# Shaping a nanobody against a LysR-family regulator

The target, a LysR-family transcriptional regulator from Gammaproteobacteria (the H-NS-dependent flhD regulator), presents a largely polar site built from helix, loop and strand. Polar groups are already well served by water, so a binder must repay the cost of burying them. The binder here is a 118-residue nanobody. All structures and binding outcomes are computational predictions, not measurements.

Target sequence: MDTELLKTFLEVSRTRHFGRAAESLYLTQSAVSFRIRQLENQLGVNLFTRHRNNIRLTAAGEKLLPYAETLMSTWQARPQGGGAYLTT

Starting nanobody: ELQLVESGGGLVQAGGSLTVSCAASGFTFSDYEMHWSRQAPGKERELVATIDSGGETVYADTVKGRFTISRDNAKNTLYLQMNSLKPEDTAMYYCARYDPEDEYGNYWGQGTQVTVSG

Numbering is sequential along each chain and follows no antibody scheme. Each variant is made from the incumbent, the best design so far, and compared with it.

1. E33→Y replaces a CDR1 glutamate that forms a salt bridge with target R37. The predicted outcome is a loss of binding, and the starting design stays. The variant cannot be placed reliably on the target, plausibly because tyrosine offers the arginine no opposite charge.

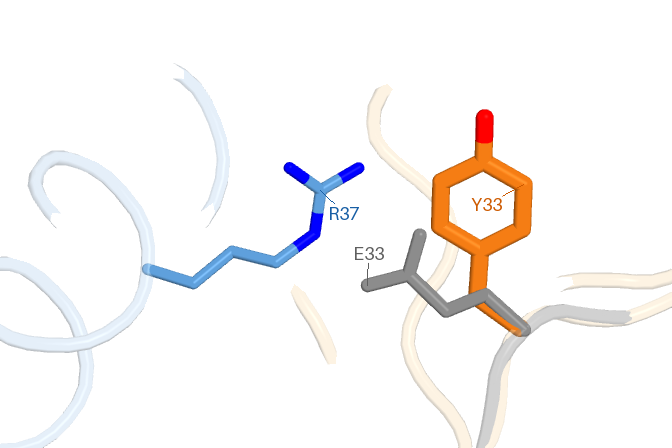
E33→Y is overlaid on the earlier pose beside target R37, with the old side chain gray, the new one orange and the target blue. Throughout, dashed lines are the polar contacts of just the one model drawn; some don't hold up in repeat predictions, and the text doesn't count them.

2. V58→L, Y104→N and N106→F come together. In CDR2, V58 rests on target S30 and F34; in CDR3, Y104 grazes target G44, V45 and N46, and N106 grazes N46. Predicted engagement improves, and all three swaps are kept. L58 retains the same partners, N104 makes no lasting contact, and F106 lies against target E40, N41 and V45. Binder Y98 and D99 gain hydrogen bonds to the target, while binder T50 leaves F34. The new aromatic packing is a plausible cause, although this variant cannot separate the swaps.

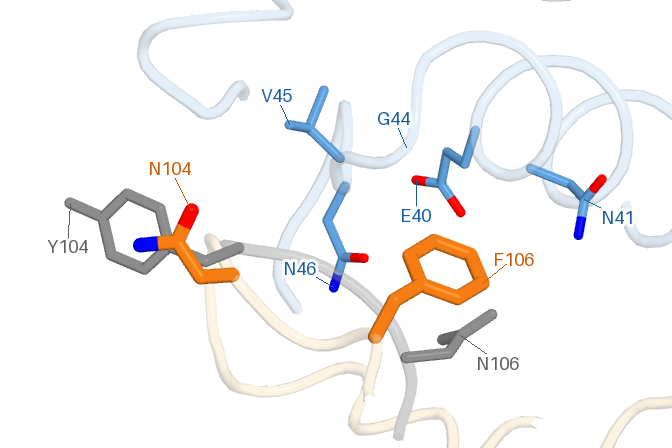
N106→F and Y104→N are shown with target E40, N41, G44, V45 and N46.

3. D99→N neutralizes a CDR3 residue that makes a backbone hydrogen bond to target N46. The binder is expected to bind more tightly, and this variant becomes the incumbent. The bond persists, and the backbone of binder G105 adds another to N46. Removing one charge from an acidic loop may help it settle.

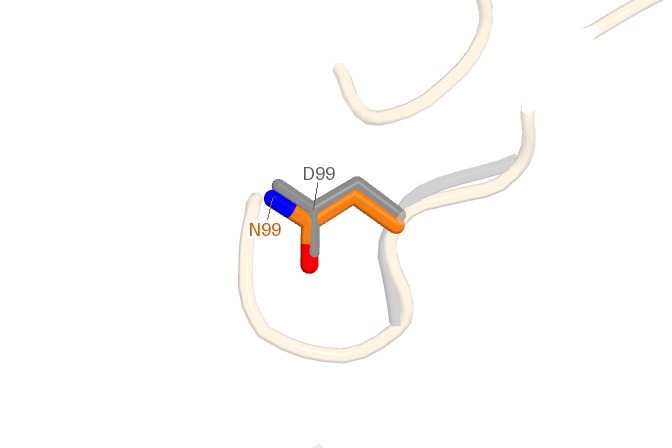
D99→N is shown with no target residue near enough to draw.

4. D102→E lengthens another CDR3 residue whose backbone bonds to target N46. The outcome is no real change in predicted binding, so D102 stays. The bond survives, as suits a main-chain contact. Binder E103 gains a hydrogen bond to the backbone of target A60 while binder G105 loses its bond, changes that may offset each other.

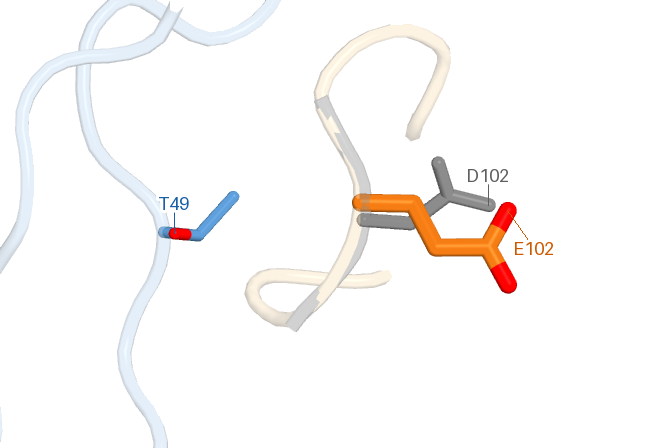
D102→E appears beside target T49.

5. F106→N restores the original residue where the ring covers target E40, N41, G44 and V45. Modelled engagement suffers a large loss. Asparagine only brushes target N46, binder R45 and L47 lose contacts with target N41, and binder Y98 loses its hydrogen bond to target E40. This swap isolates the value of F106, which probably fills space and steadies nearby contacts.

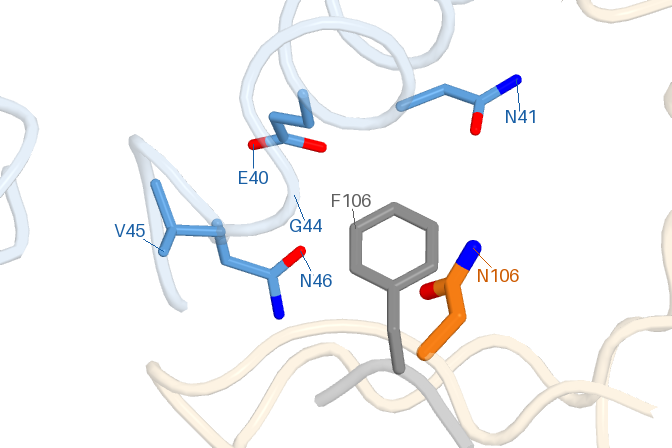
F106→N is shown with target E40, N41, G44, V45 and N46.

6. L58→N puts an amide where leucine touches target S30 and F34. The binder is expected to bind about as tightly, and the incumbent stands. N58 keeps only the F34 contact, while binder T50 returns to that ring. A hydrophobic side chain therefore seems unnecessary here.

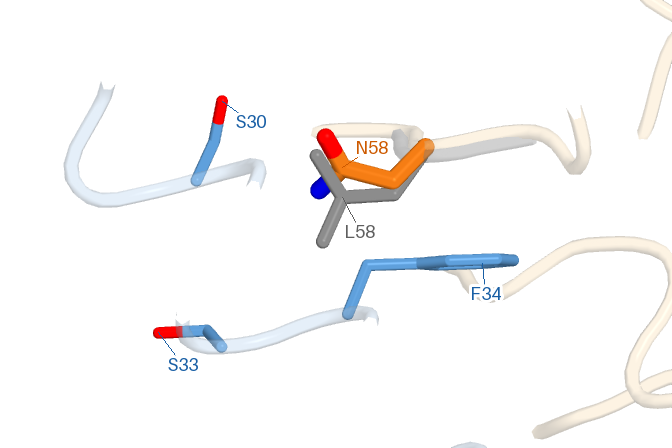
L58→N appears with target S30, S33 and F34.

7. L58→D replaces the same leucine, against target S30 and F34, with a short acid. The predicted outcome is a gain in binding, and D58 is carried forward. It touches F34, as binder T50 again does. Asparagine gives the same contacts, so they do not explain the gain; the charge may contribute at longer range.

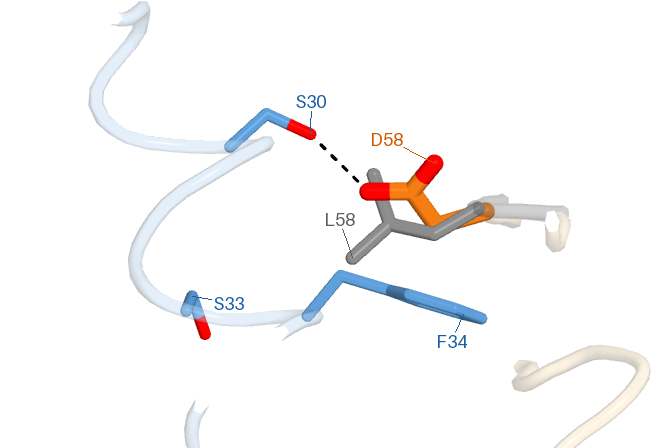
L58→D appears with target S30, S33 and F34.

8. N104→L makes a CDR3 residue hydrophobic where it only skims target V45 and N46. Predicted engagement falls sharply. Leucine scarcely reaches target G44 and V45, binder Y98 no longer rests on target E40, and binder G105 loses its bond to N46. Asparagine may matter chiefly for the shape of the loop.

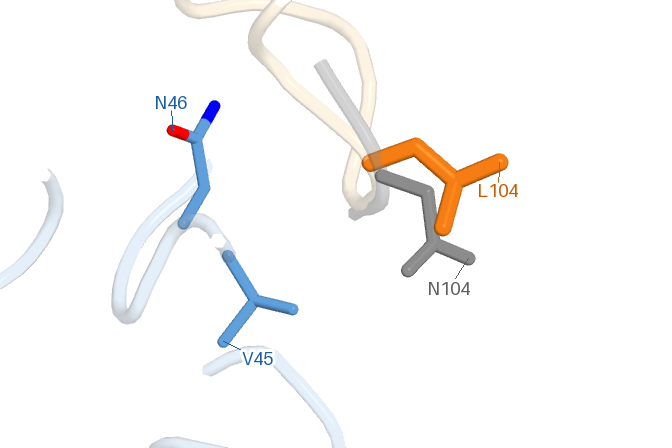
N104→L is shown near target V45 and N46.

9. E33→L removes the carboxylate from a residue that lies against target R37 and pairs with its charge. The binder is expected to bind far less tightly. No dependable bound arrangement emerges, suggesting that hydrophobic contact cannot substitute for the salt bridge.

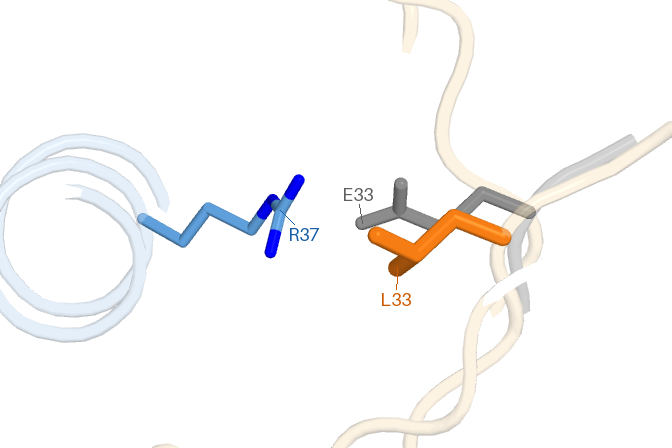
E33→L is shown beside target R37.

10. Y59→T shrinks a CDR2 residue at the fringe of target F34. Computed binding shows no real change, and Y59 stays. Threonine makes equally faint contact, so this position probably contributes little to the interface.

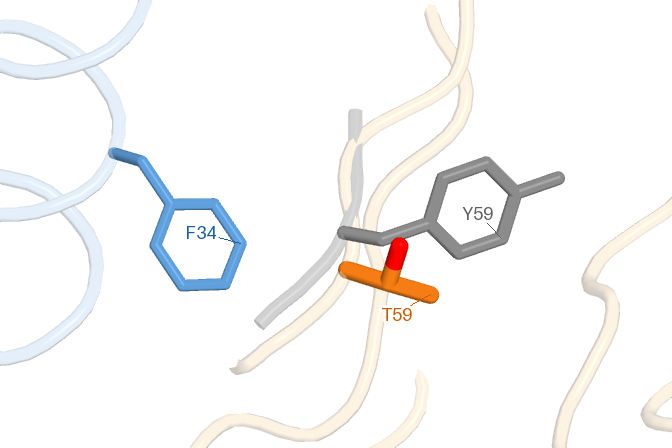
Y59→T appears near target F34.

11. N104→K introduces a long, positive side chain where asparagine skims target V45 and N46. The outcome for modelled engagement is a large loss. Lysine finds no stable partner, and the same Y98 and G105 contacts disappear from the binder as with leucine. Similar damage from such different side chains points to a structural role for asparagine.

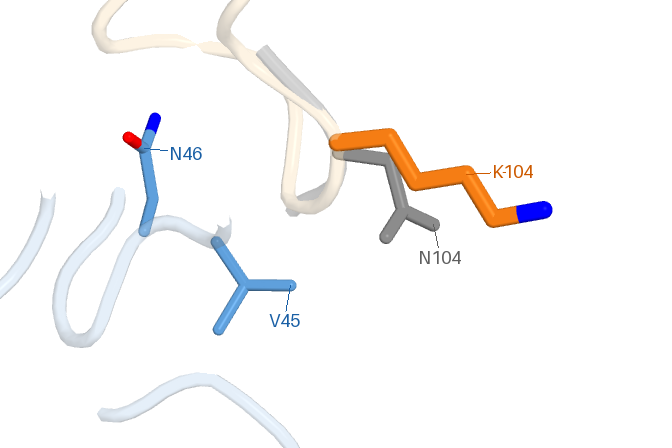
N104→K is shown near target V45 and N46.

12. E33→Q keeps the shape of the residue paired with target R37 but removes its charge. The binder is expected to bind less tightly. A hydrogen bond replaces the salt bridge, and binder Y98, G105 and F106 each lose a contact. Because glutamine is so close a match in size, the charge itself appears to matter.

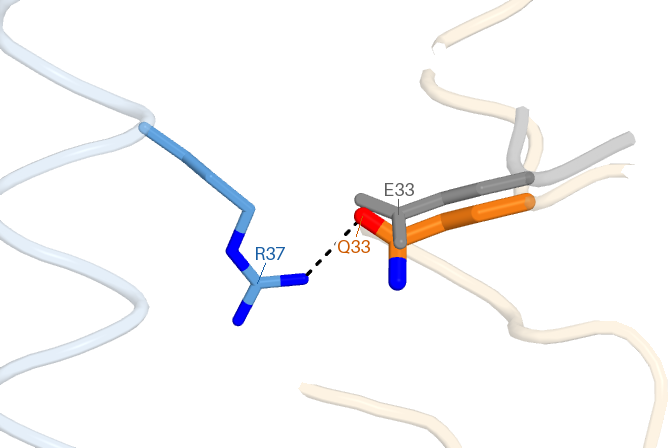
E33→Q is shown beside target R37.

13. F106→R exchanges the ring over target E40, N41, G44 and V45 for a flexible cation. The predicted outcome is a large loss of binding. Arginine forms a salt bridge with E40 and hydrogen bonds to target N46 and the R37 backbone, but binder Y98 loses its hold on E40. The new polar contacts apparently cannot repay the loss of the ring's packing and of that hold.

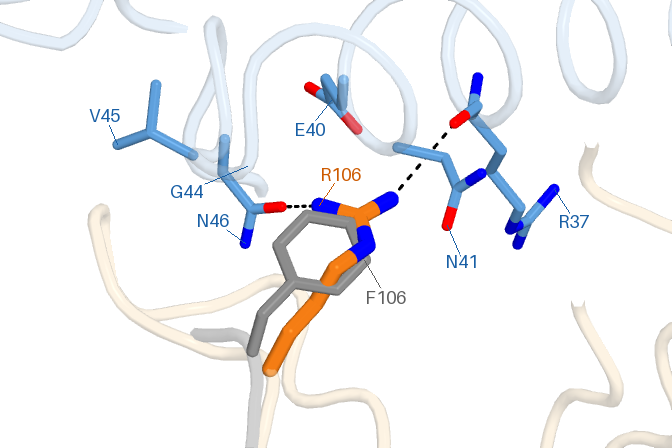
F106→R appears among target R37, E40, N41, G44, V45 and N46.

14. Y59→I, P100→E and E103→Y are combined. Y59 grazes target F34, and P100 bonds backbone to backbone with target R50. E103 does likewise with target N46, while touching target T58 and bonding to the A59 backbone. Predicted engagement drops steeply, and the complex cannot be modelled with confidence. Losing proline's rigidity could loosen CDR3, but no single swap can be blamed.

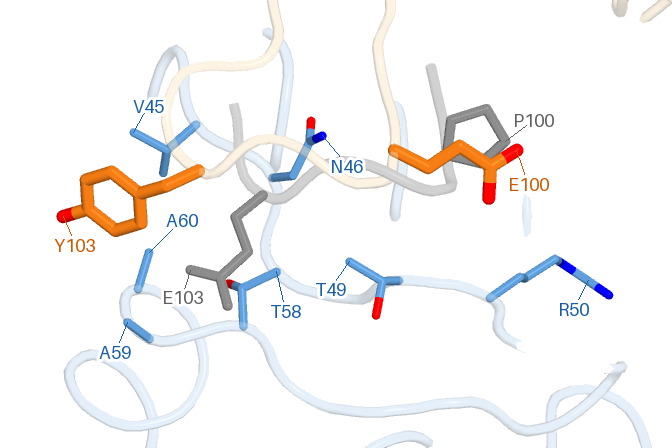
E103→Y and P100→E are shown with target residues including N46, R50, T58 and A59.

15. Y98→R replaces a CDR3 tyrosine that lies against target R37 and E40 and hydrogen bonds to the latter. The binder is expected to bind much less tightly. Arginine pairs with E40 and bonds to target N46, but brings positive charge close to R37. Binder H35 leaves R37, and binder P100 and G105 lose their backbone bonds. Repulsion and a displaced loop probably outweigh the new salt bridge.

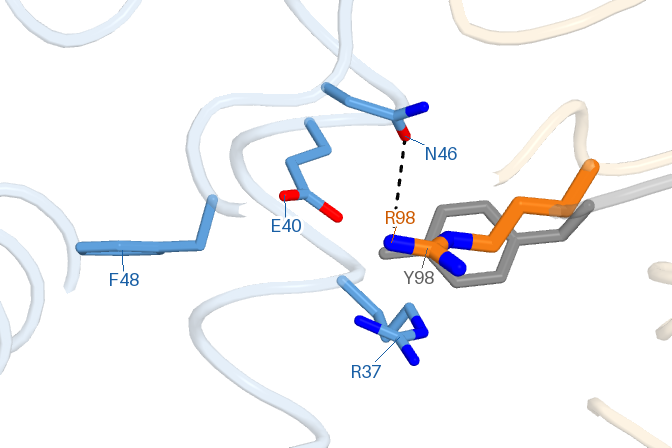
Y98→R appears with target R37, E40, N46 and F48.

16. E103→Y alone alters the residue contacting target N46, T58 and A59. The outcome is a large loss of predicted binding. Tyrosine keeps the backbone bond to N46 and rests on target T58 and A60, but the hydrogen bond to the A59 backbone is gone. Added bulk seems a poor replacement for that polar anchor.

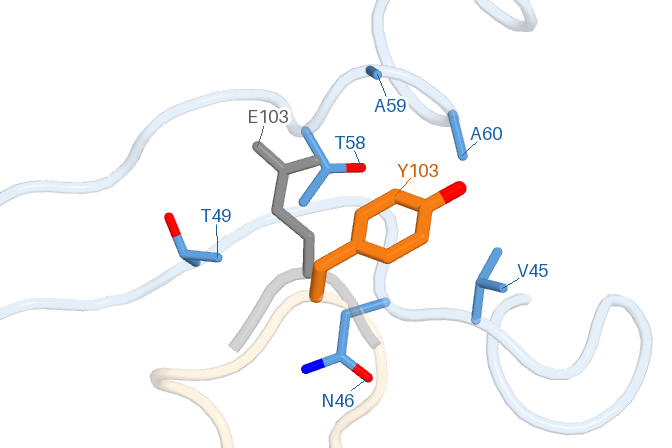
E103→Y is shown with target residues including N46, T58, A59 and A60.

17. D58→E extends the acid touching target F34 by one methylene group. Modelled engagement declines. Glutamate keeps that contact and adds a hydrogen bond to target S30, while binder F106 slips from target G44. The shorter acid may fit with less strain, though the contacts give no firm explanation.

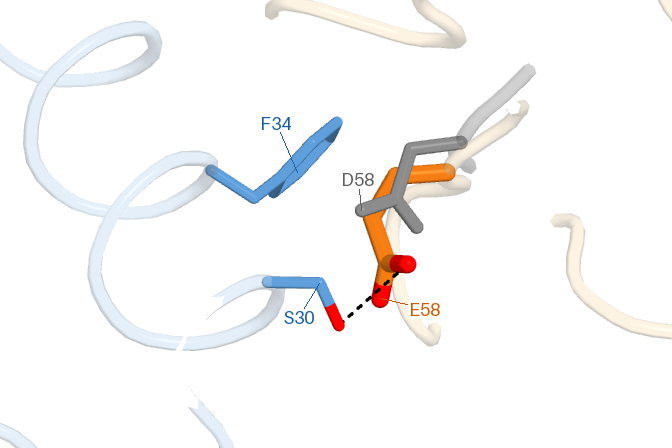
D58→E appears with target S30 and F34.

18. D58→L, N99→D and N104→K alter residues that respectively touch target F34, bond to target N46, and skim target V45 and N46. The binder is expected to bind far less tightly. L58 regains target S30, D99 keeps its backbone bond and K104 remains peripheral, but binder L47, Y98 and E103 each lose a contact. Each swap is unfavorable in an earlier single comparison, so all may contribute.

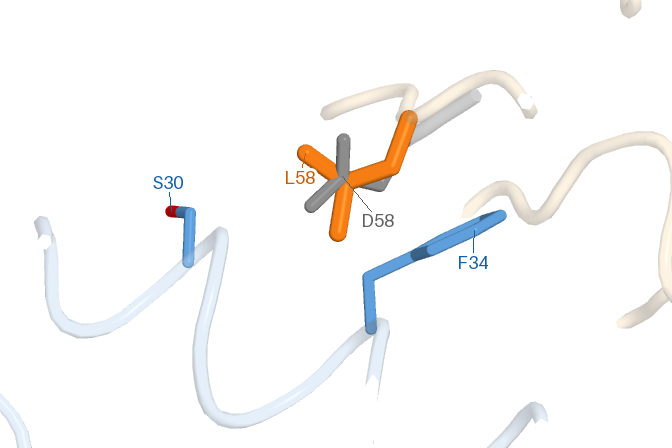
D58→L is shown with target S30 and F34.

19. E33→Y, Y98→E and F106→V change the charge partner of target R37, the tyrosine against target R37 and E40, and the ring over target E40, N41, G44 and V45. The predicted outcome is a large loss of binding. No reliable placement is found, probably because several supports along one helix vanish together, though their shares cannot be separated.

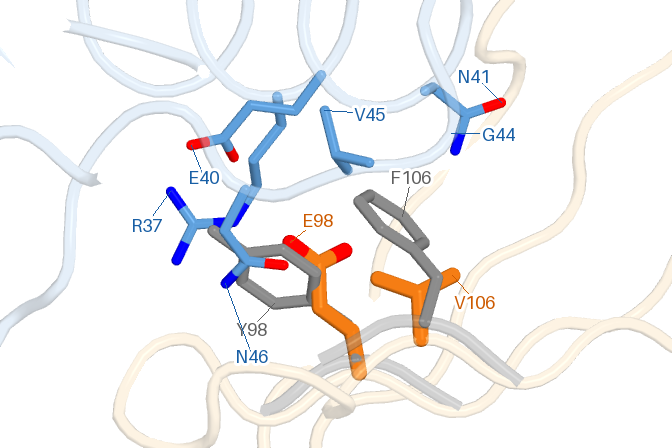
Y98→E and F106→V are overlaid on the earlier pose with target R37, E40, N41, G44, V45 and N46.

The best design overall is variant 7, which carries V58→D, D99→N, Y104→N and N106→F. It is predicted to bind far better than the starting nanobody, and its interface is modelled with confidence.

Final nanobody: ELQLVESGGGLVQAGGSLTVSCAASGFTFSDYEMHWSRQAPGKERELVATIDSGGETDYADTVKGRFTISRDNAKNTLYLQMNSLKPEDTAMYYCARYNPEDENGFYWGQGTQVTVSG

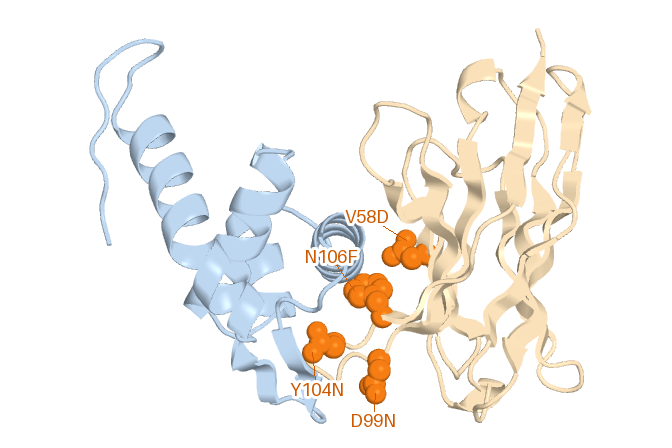
The final complex is shown with the target pale blue, the binder pale orange and the side chains that differ from the start as orange spheres.

The predictions favor a binder that meets the target helix with an acid and aromatic rings: E33 against target R37, Y98 across target R37 and E40, and F106 over target E40, N41, G44 and V45. They also favor a CDR3 whose backbone can hydrogen bond to target N46 and R50, with neutral N99, N104 apparently supporting the loop, and E103 reaching the backbone of target A59. Beside target F34, aspartate is the preferred residue among those tried at binder position 58, while binder positions 59 and 102 tolerate threonine and glutamate respectively.

The swaps they disfavor are an uncharged residue at binder position 33, leucine or lysine at 104, tyrosine at 103, asparagine at 106, and arginine in place of either ring, even when it forms a new salt bridge with the target.